# Redesigning a minibinder against a histidine triad protein

Our target was a histidine triad (HIT) family protein from Actinomycetes.

Target sequence: MKHTPTRGCPFCGRIEAGDVEHTWHSTAGTVVAFTPHHPVVPGHLLFVPEVHVVDAADAPDVTALTMGRAAAYLAELGVDAHLIANVGPDADQTVFHLHIHLVPRVRGDGVTMPWTGQRREATA

Starting binder sequence: GAYVKRLEKGDKYFVIVVGLSEEKVKKALKENGIKLGESIEVYEFVDKARKRTIAKIVIDKKLENAKEYEEKIYKILEKLAQ

Predicted starting complex, target first:
Amino acid sequence: MKHTPTRGCPFCGRIEAGDVEHTWHSTAGTVVAFTPHHPVVPGHLLFVPEVHVVDAADAPDVTALTMGRAAAYLAELGVDAHLIANVGPDADQTVFHLHIHLVPRVRGDGVTMPWTGQRREATA
Amino acid sequence: GAYVKRLEKGDKYFVIVVGLSEEKVKKALKENGIKLGESIEVYEFVDKARKRTIAKIVIDKKLENAKEYEEKIYKILEKLAQ
């Protein structure tokens, strides 16, 4: 079945053009992976379902497929990493096509977490 | 209700409106003298699970006075979203 791109979606565009680094087909659907245009660290990948759903809350079965593929990749890679889905504009989502960030970590790489960059302690 | 978020990534500014259609956003921008085209684009995405429309305004930083356009667009759409 031919992928039908969603207008204004850059990830649909990359998928249609075959501009991806990895592709996994299954009976549950196809997941691709590619490096974002502005990677935060070496090895930063986006795991993206071929079917267009807006975010991780939009179609949970598609999220499960996508996250499972990212986890399997991470298991083979053998490094410490974040697996992150940003949902909605207040979580800094700018591309409204579900994507799971795989962000490899090494000591001293300067990457911070949401809880690291916030007030870290509530007064008890 | 509707709300507006400002984001900046890479060579783009984004103004994202949750709760308004592309049609309403384009109308408001045009009525306020904003010229849409290759440097200022408007798209629509539908969040089915949460039953809301997302309008995404993309502003190319290469546009002359891109930041001023971003601020103007934000103010127009914030008022529209009230």
């Amino acid at each position: 079945m031919k992928h039908t791109p969603t207008r204004g979606c850059p990830f649909c565009g990359r998928i249609e053009a075959g501009d991806v680094e990895h592709t996994w087909h299954s009976t549950a659907g196809t997941v691709v992976a590619f490096t974002p245009h502005h990677p935060v660290v070496p090895g930063h990948l986006l795991f993206v379902p071929e079917v267009h759903v807006v975010d991780a809350a939009d179609a949970p079965d598609v999220t499960a497929l996508t996250m499972g593929r990212a986890a399997a990749y991470l298991a083979e890679l053998g490094v410490d990493a974040h697996l992150i889905a940003n949902v909605g504009p207040d979580a800094d989502q700018t591309v409204f096509h579900l994507h799971i960030h795989l962000v490899p970590r090494v000591r001293g790489d300067g990457v911070t977490m949401p809880w690291t960059g916030q007030r870290r302690e509530a007064t008890a | 209700g509707a709300y507006v978020k400002r984001l900046e990534k890479g060579d783009k500014y984004f103004v994202i409106v949750v709760g308004l259609s592309e049609e309403k956003v384009k109308k408001a921008l045009k009525e306020n003298g904003i010229k849409l085209g290759e440097s200022i684009e408007v798209y629509e995405f539908v969040d089915k699970a949460r039953k809301r429309t997302i309008a995404k305004i993309v502003i190319d930083k290469k546009l002359e006075n891109a930041k001023e356009y971003e601020e103007k667009i934000y103010k127009i759409l914030e008022k529209l979203a009230q």

Every structure and effect described here was computed, with each prediction assessed at the binding interface, and none was measured.

## F to L at position 45

Changing the binder's F to L at position 45 gave a mutant that underperformed badly in silico against the starting design, our first template. From the third strand, F45 had touched the target's T6, G8, C9, H52 and F96. With leucine, the binder could not be placed reliably. A smaller aliphatic group probably could not cover what the flat ring had.

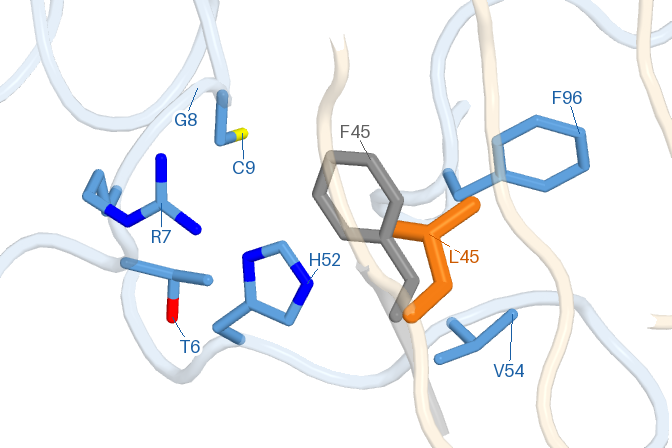
F to L at position 45, overlaid on the template's pose, with the old side chain in gray, the new one in orange and target residues, including T6, G8, H52 and F96, in blue. Throughout, dashed lines are the polar contacts of just the one model drawn; the text counts only contacts that most of the models share.

## F to Y at position 14

With F to Y at position 14, the mutant underperformed the template by a wide margin in silico. F14, on the second strand, had rested against the target's T94. Tyrosine added only a hydroxyl, yet the predicted binding mode became uncertain. Perhaps that group lacked room or a hydrogen-bonding partner.

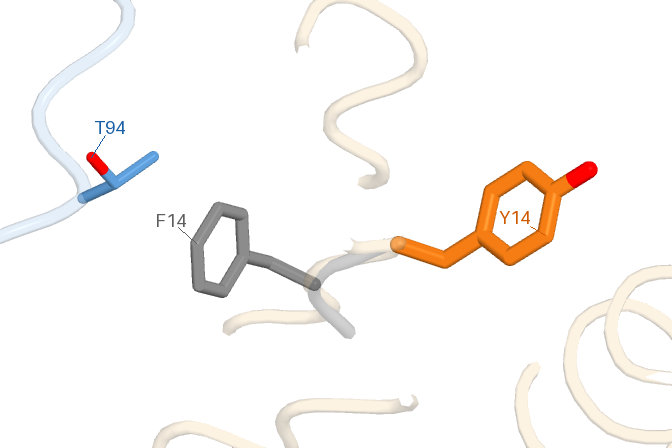
F to Y at position 14, overlaid on the template's pose, beside the target's T94.

## I to S at position 16

I to S at position 16 underperformed severely in silico. On the same strand, I16 had lain against the target's P89 and F96, both natural partners for a hydrophobic side chain. The serine mutant had no dependable placement, plausibly because a small polar residue left those rings uncovered.

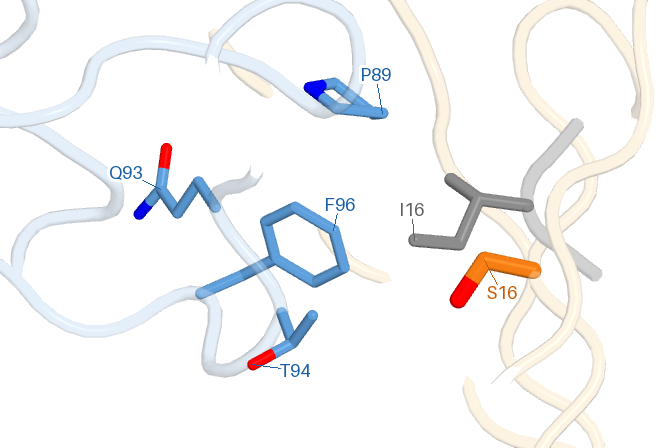
I to S at position 16, with the target's P89, Q93, T94 and F96.

## K to Q at position 56

On the fourth strand, K to Q at position 56 underperformed in silico. K56 had hydrogen-bonded to the backbone of the target's T94 while lying against F96. Glutamine did both as well, so the contacts alone did not explain the loss. Lysine's charge or longer reach may have mattered.

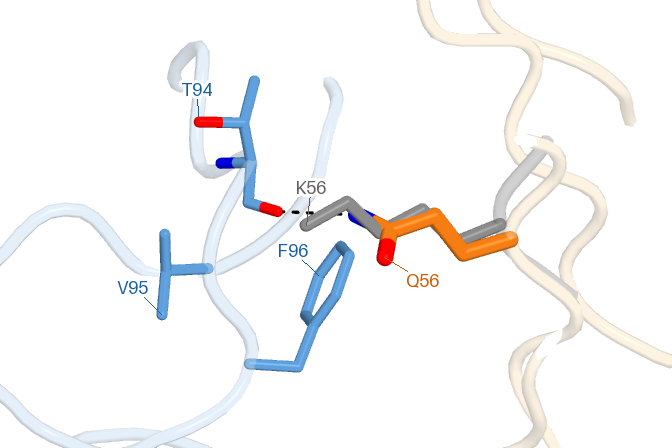
K to Q at position 56, with the target's T94, V95 and F96.

## K to H at position 56

K to H at position 56 underperformed the template heavily in silico. Lysine's contacts with the target's T94 and F96 gave way to an unreliable model of the complex. Like glutamine, histidine lacked lysine's length and dependable charge, and its rigid ring may also have been harder to accommodate.

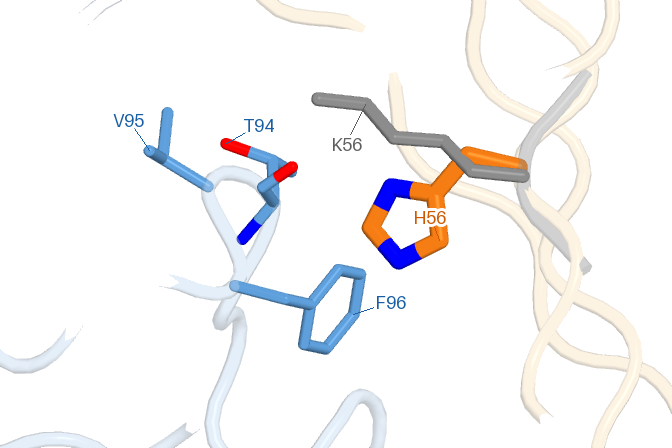
K to H at position 56, overlaid on the template's pose, near the target's T94, V95 and F96.

## R to S at position 50

Next came R to S at position 50, which underperformed sharply in silico. From a binder loop, R50 had formed a salt bridge with the target's D55. Serine had neither the charge nor the reach for that, which may be why no convincing arrangement of the two proteins emerged.

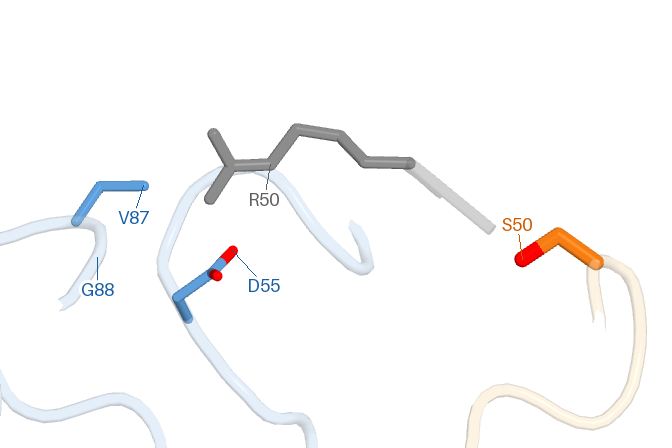
R to S at position 50, overlaid on the template's pose, with the target's D55, V87 and G88.

## E to Y at position 44

The mutant carrying E to Y at position 44 underperformed by a long way in silico. E44, on the third strand, had made no lasting contact with the target, yet with tyrosine the binder's placement was in doubt. The contacts offered no explanation.

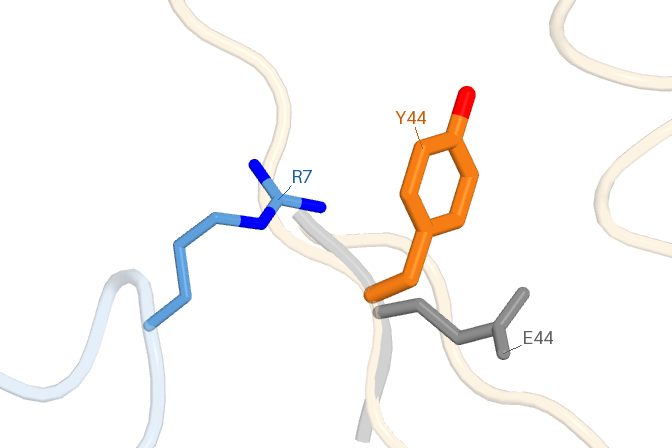
E to Y at position 44, overlaid on the template's pose, near the target's R7.

## E to D at position 22

In the first helix, E to D at position 22 underperformed greatly in silico. E22 had formed a salt bridge with the target's R7, whereas the aspartate mutant yielded no trustworthy complex. The charge was the same, so the likely difficulty was a side chain one methylene shorter.

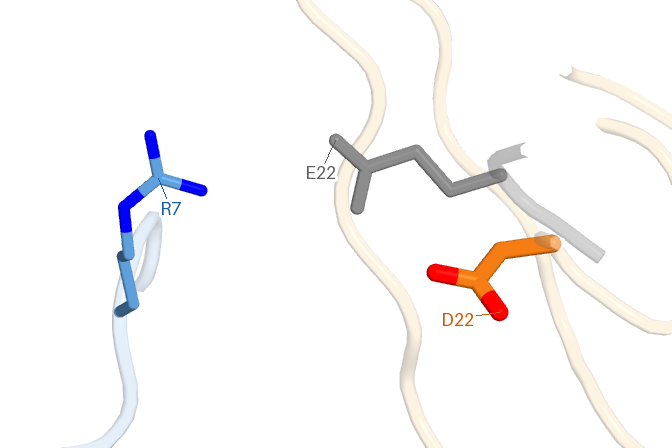
E to D at position 22, with the target's R7.

## L to F at position 7

L to F at position 7 outperformed the template in silico. From the first strand, L7 had touched the target's D92 and T94. Phenylalanine kept both and also reached P89, suggesting that a broader nonpolar surface covered this target loop more fully. This mutant became the template.

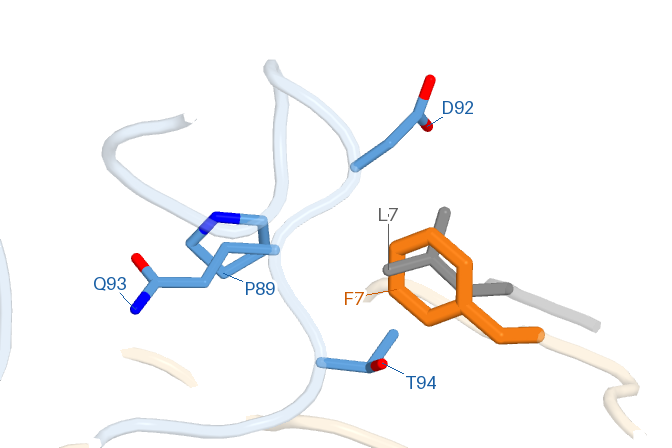
L to F at position 7, with the target's P89, D92, Q93 and T94.

## Y to N at position 43

Against that new template, Y to N at position 43 underperformed in silico. Y43, on the third strand, had lain against the target's R7 and G8. Asparagine stayed in touch with G8 and hydrogen-bonded to R7, but that bond apparently did not repay the loss of the aromatic surface.

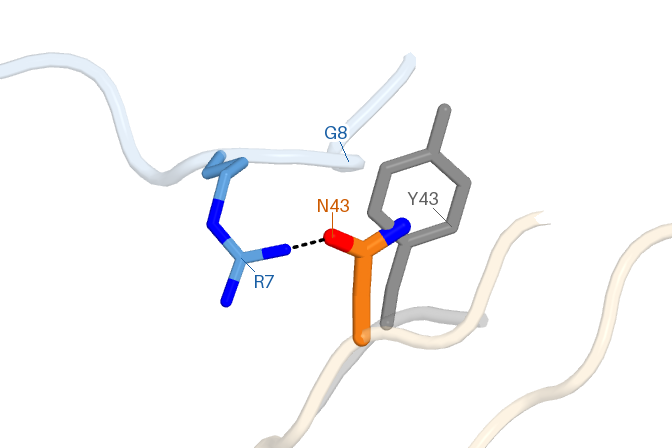
Y to N at position 43, with the target's R7 and G8.

## Y to V at position 43

For Y to V at position 43, the in silico result was drastic underperformance. Valine retained tyrosine's contact with the target's G8 but lost R7 altogether. Taken with asparagine, this suggested that engaging R7 mattered, and that a ring alongside the arginine served better than a hydrogen bond.

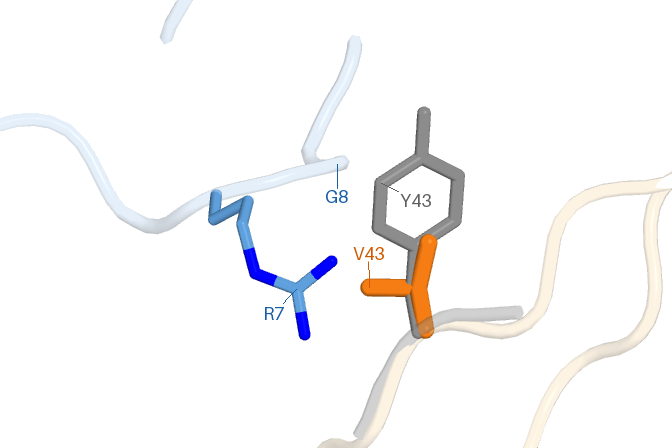
Y to V at position 43, with the target's R7 and G8.

## Y to T at position 3

Y to T at position 3 fell far short, underperforming the template in silico. On the first strand, Y3 had leaned against the target's D90. With threonine, the prediction no longer positioned the binder with any certainty. The hydroxyl was still there, so the ring's size or reach may have been what counted.

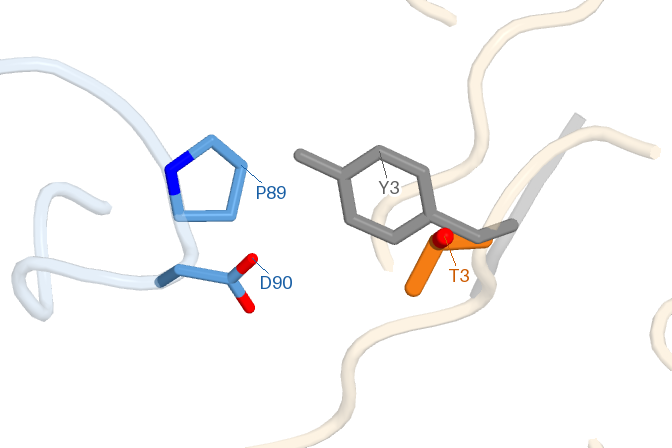
Y to T at position 3, overlaid on the template's pose, with the target's P89 and D90.

## F to T at position 7

Back on the same strand, F to T at position 7 underperformed in silico. Where F7 had covered the target's P89, D92 and T94, threonine only grazed T94. Elsewhere, the backbone hydrogen bond from the binder's A49 to the target's D58 disappeared. As with leucine and phenylalanine, nonpolar coverage seemed to matter here.

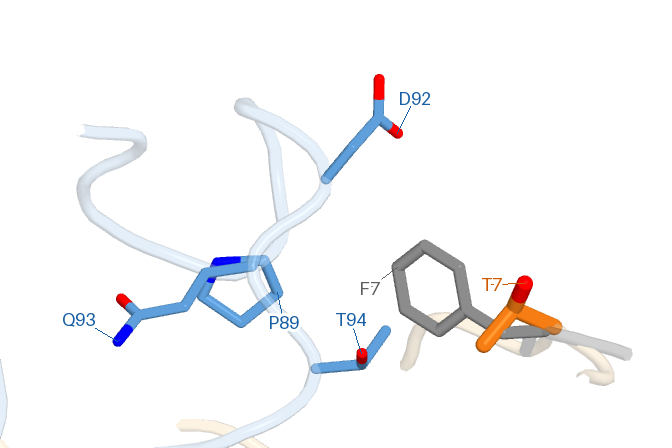
F to T at position 7, with the target's P89, D92, Q93 and T94.

## D to A at position 47

The change of D to A at position 47 outperformed the template in silico. D47, on the third strand, had held a negative charge close to the target's equally negative D55 and D58. Alanine presumably relieved that repulsion, and it nestled against the target's V54. The binder's V42 also gained a backbone hydrogen bond to the target's R7. This mutant, with F7 and A47, took over as the template.

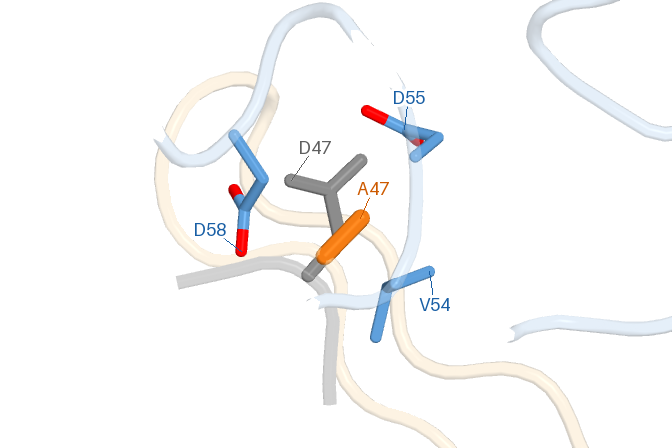
D to A at position 47, with the target's V54, D55 and D58.

## K to A at position 56

K to A at position 56 underperformed the updated template in silico. Alanine gave up both the hydrogen bond to the target's T94 backbone and the contact with F96. The binder's K26 no longer sat near the target's similarly charged R7, but that evidently did not compensate. All three replacements pointed toward a need for lysine's long, charged side chain.

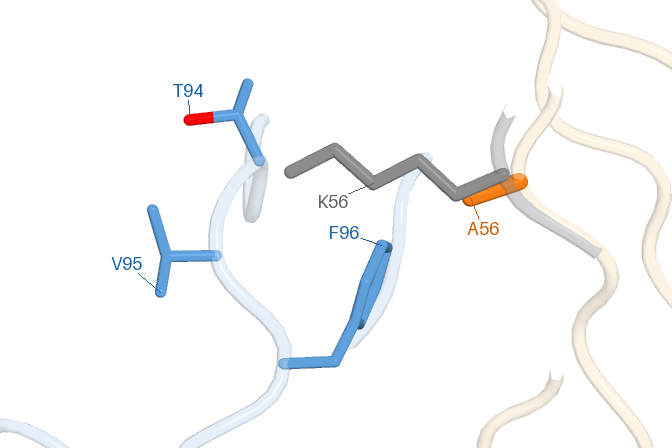
K to A at position 56, with the target's T94, V95 and F96.

## K to E at position 30

In the first helix, K to E at position 30 outperformed the template in silico. Neither residue touched the target consistently, so the effect was probably indirect. The binder's F7 regained contacts with the target's P89 and D92, which had varied between models, and its K9 gained a hydrogen bond to the target's T94. The binder's K26 also ceased to lie near the target's R7. A less positive helix may have suited that arginine. This mutant became the template.

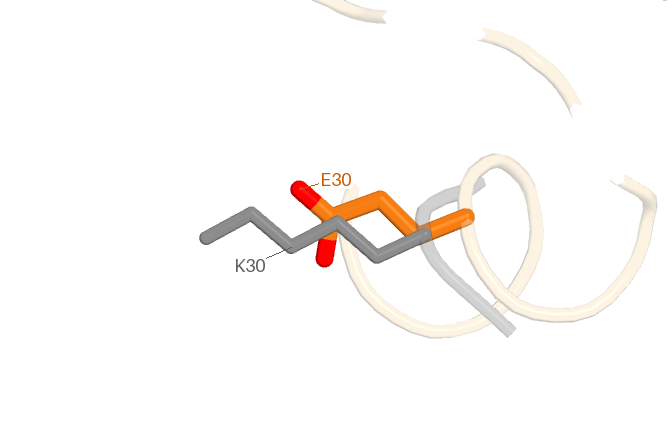
K to E at position 30, with no target residue close enough to be drawn.

## F to Y at position 7

With F to Y at position 7, the mutant underperformed dramatically in silico. Tyrosine still touched the target's T94 and hydrogen-bonded to its backbone, but lost P89 and D92. Although the binder's I54 picked up P89, its K5 lost a salt bridge to the target's D90, and its K9 and F14 lost their contacts with T94. Satisfying the hydroxyl may have displaced the neighbors, suggesting that this position needed a side chain both large and nonpolar.

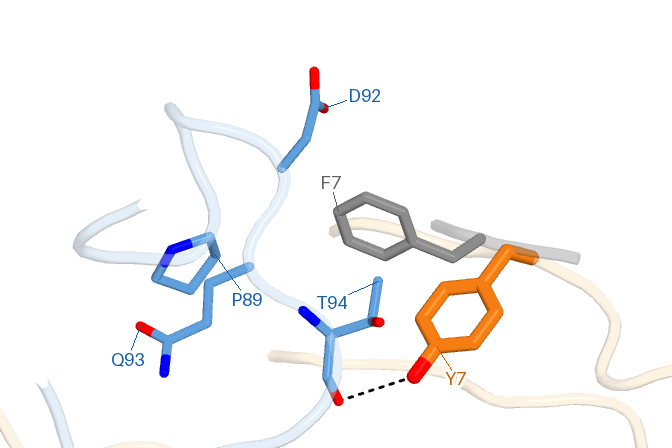
F to Y at position 7, with the target's P89, D92, Q93 and T94.

## The final design and what the predictions favored

The best design carried L to F at position 7, D to A at position 47 and K to E at position 30. It far outperformed the starting design in silico, and its interface was predicted with confidence.

Final binder sequence: GAYVKRFEKGDKYFVIVVGLSEEKVKKALEENGIKLGESIEVYEFVAKARKRTIAKIVIDKKLENAKEYEEKIYKILEKLAQ

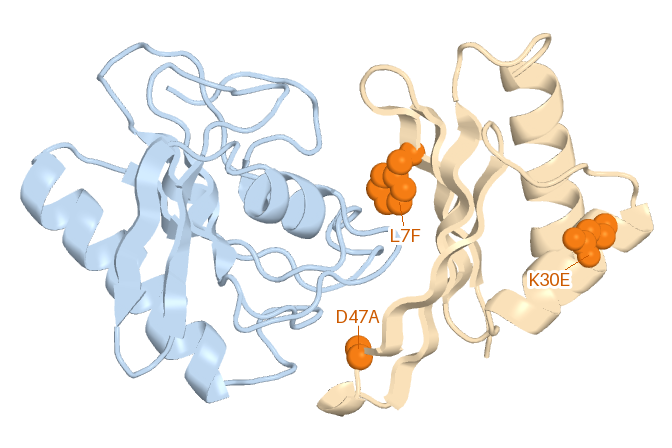
The whole final complex, with the target in pale blue, the binder in pale orange and the side chains that differ from the start as orange spheres.

So what did this target want? Over its loop from P89 to F96, the predictions favored substantial nonpolar side chains on the binder's strands: phenylalanine at 7 and 14, and isoleucine at 16. The binder's V18 and I54 added contacts but were never varied. Around these, they favored tyrosine at 3 against the target's D90, and lysine at 56 to reach the target's T94 backbone and F96. The binder's K5 and K9, also untested, paired with the target's D90 and T94, respectively.

Near the target's T6, R7 and G8, the models preferred aromatic rings, tyrosine at 43 and phenylalanine at 45, with glutamate at 22 long enough to pair with R7. Beside the target's acidic D55 and D58, they favored a small, neutral residue at 47, while the binder's K48 and A49 made backbone hydrogen bonds to D58. Arginine was preferred to serine at 50, although its salt bridge was not among the final contacts. Even without steady target contact, glutamate was favored at both 30 and 44.

The predictions argued against shrinking the large interface side chains, adding a hydroxyl to the rings at 7 or 14, and facing the target's acidic patch with another acid. At positions 7 and 43, a new hydrogen bond did not make up for the predicted packing that was lost.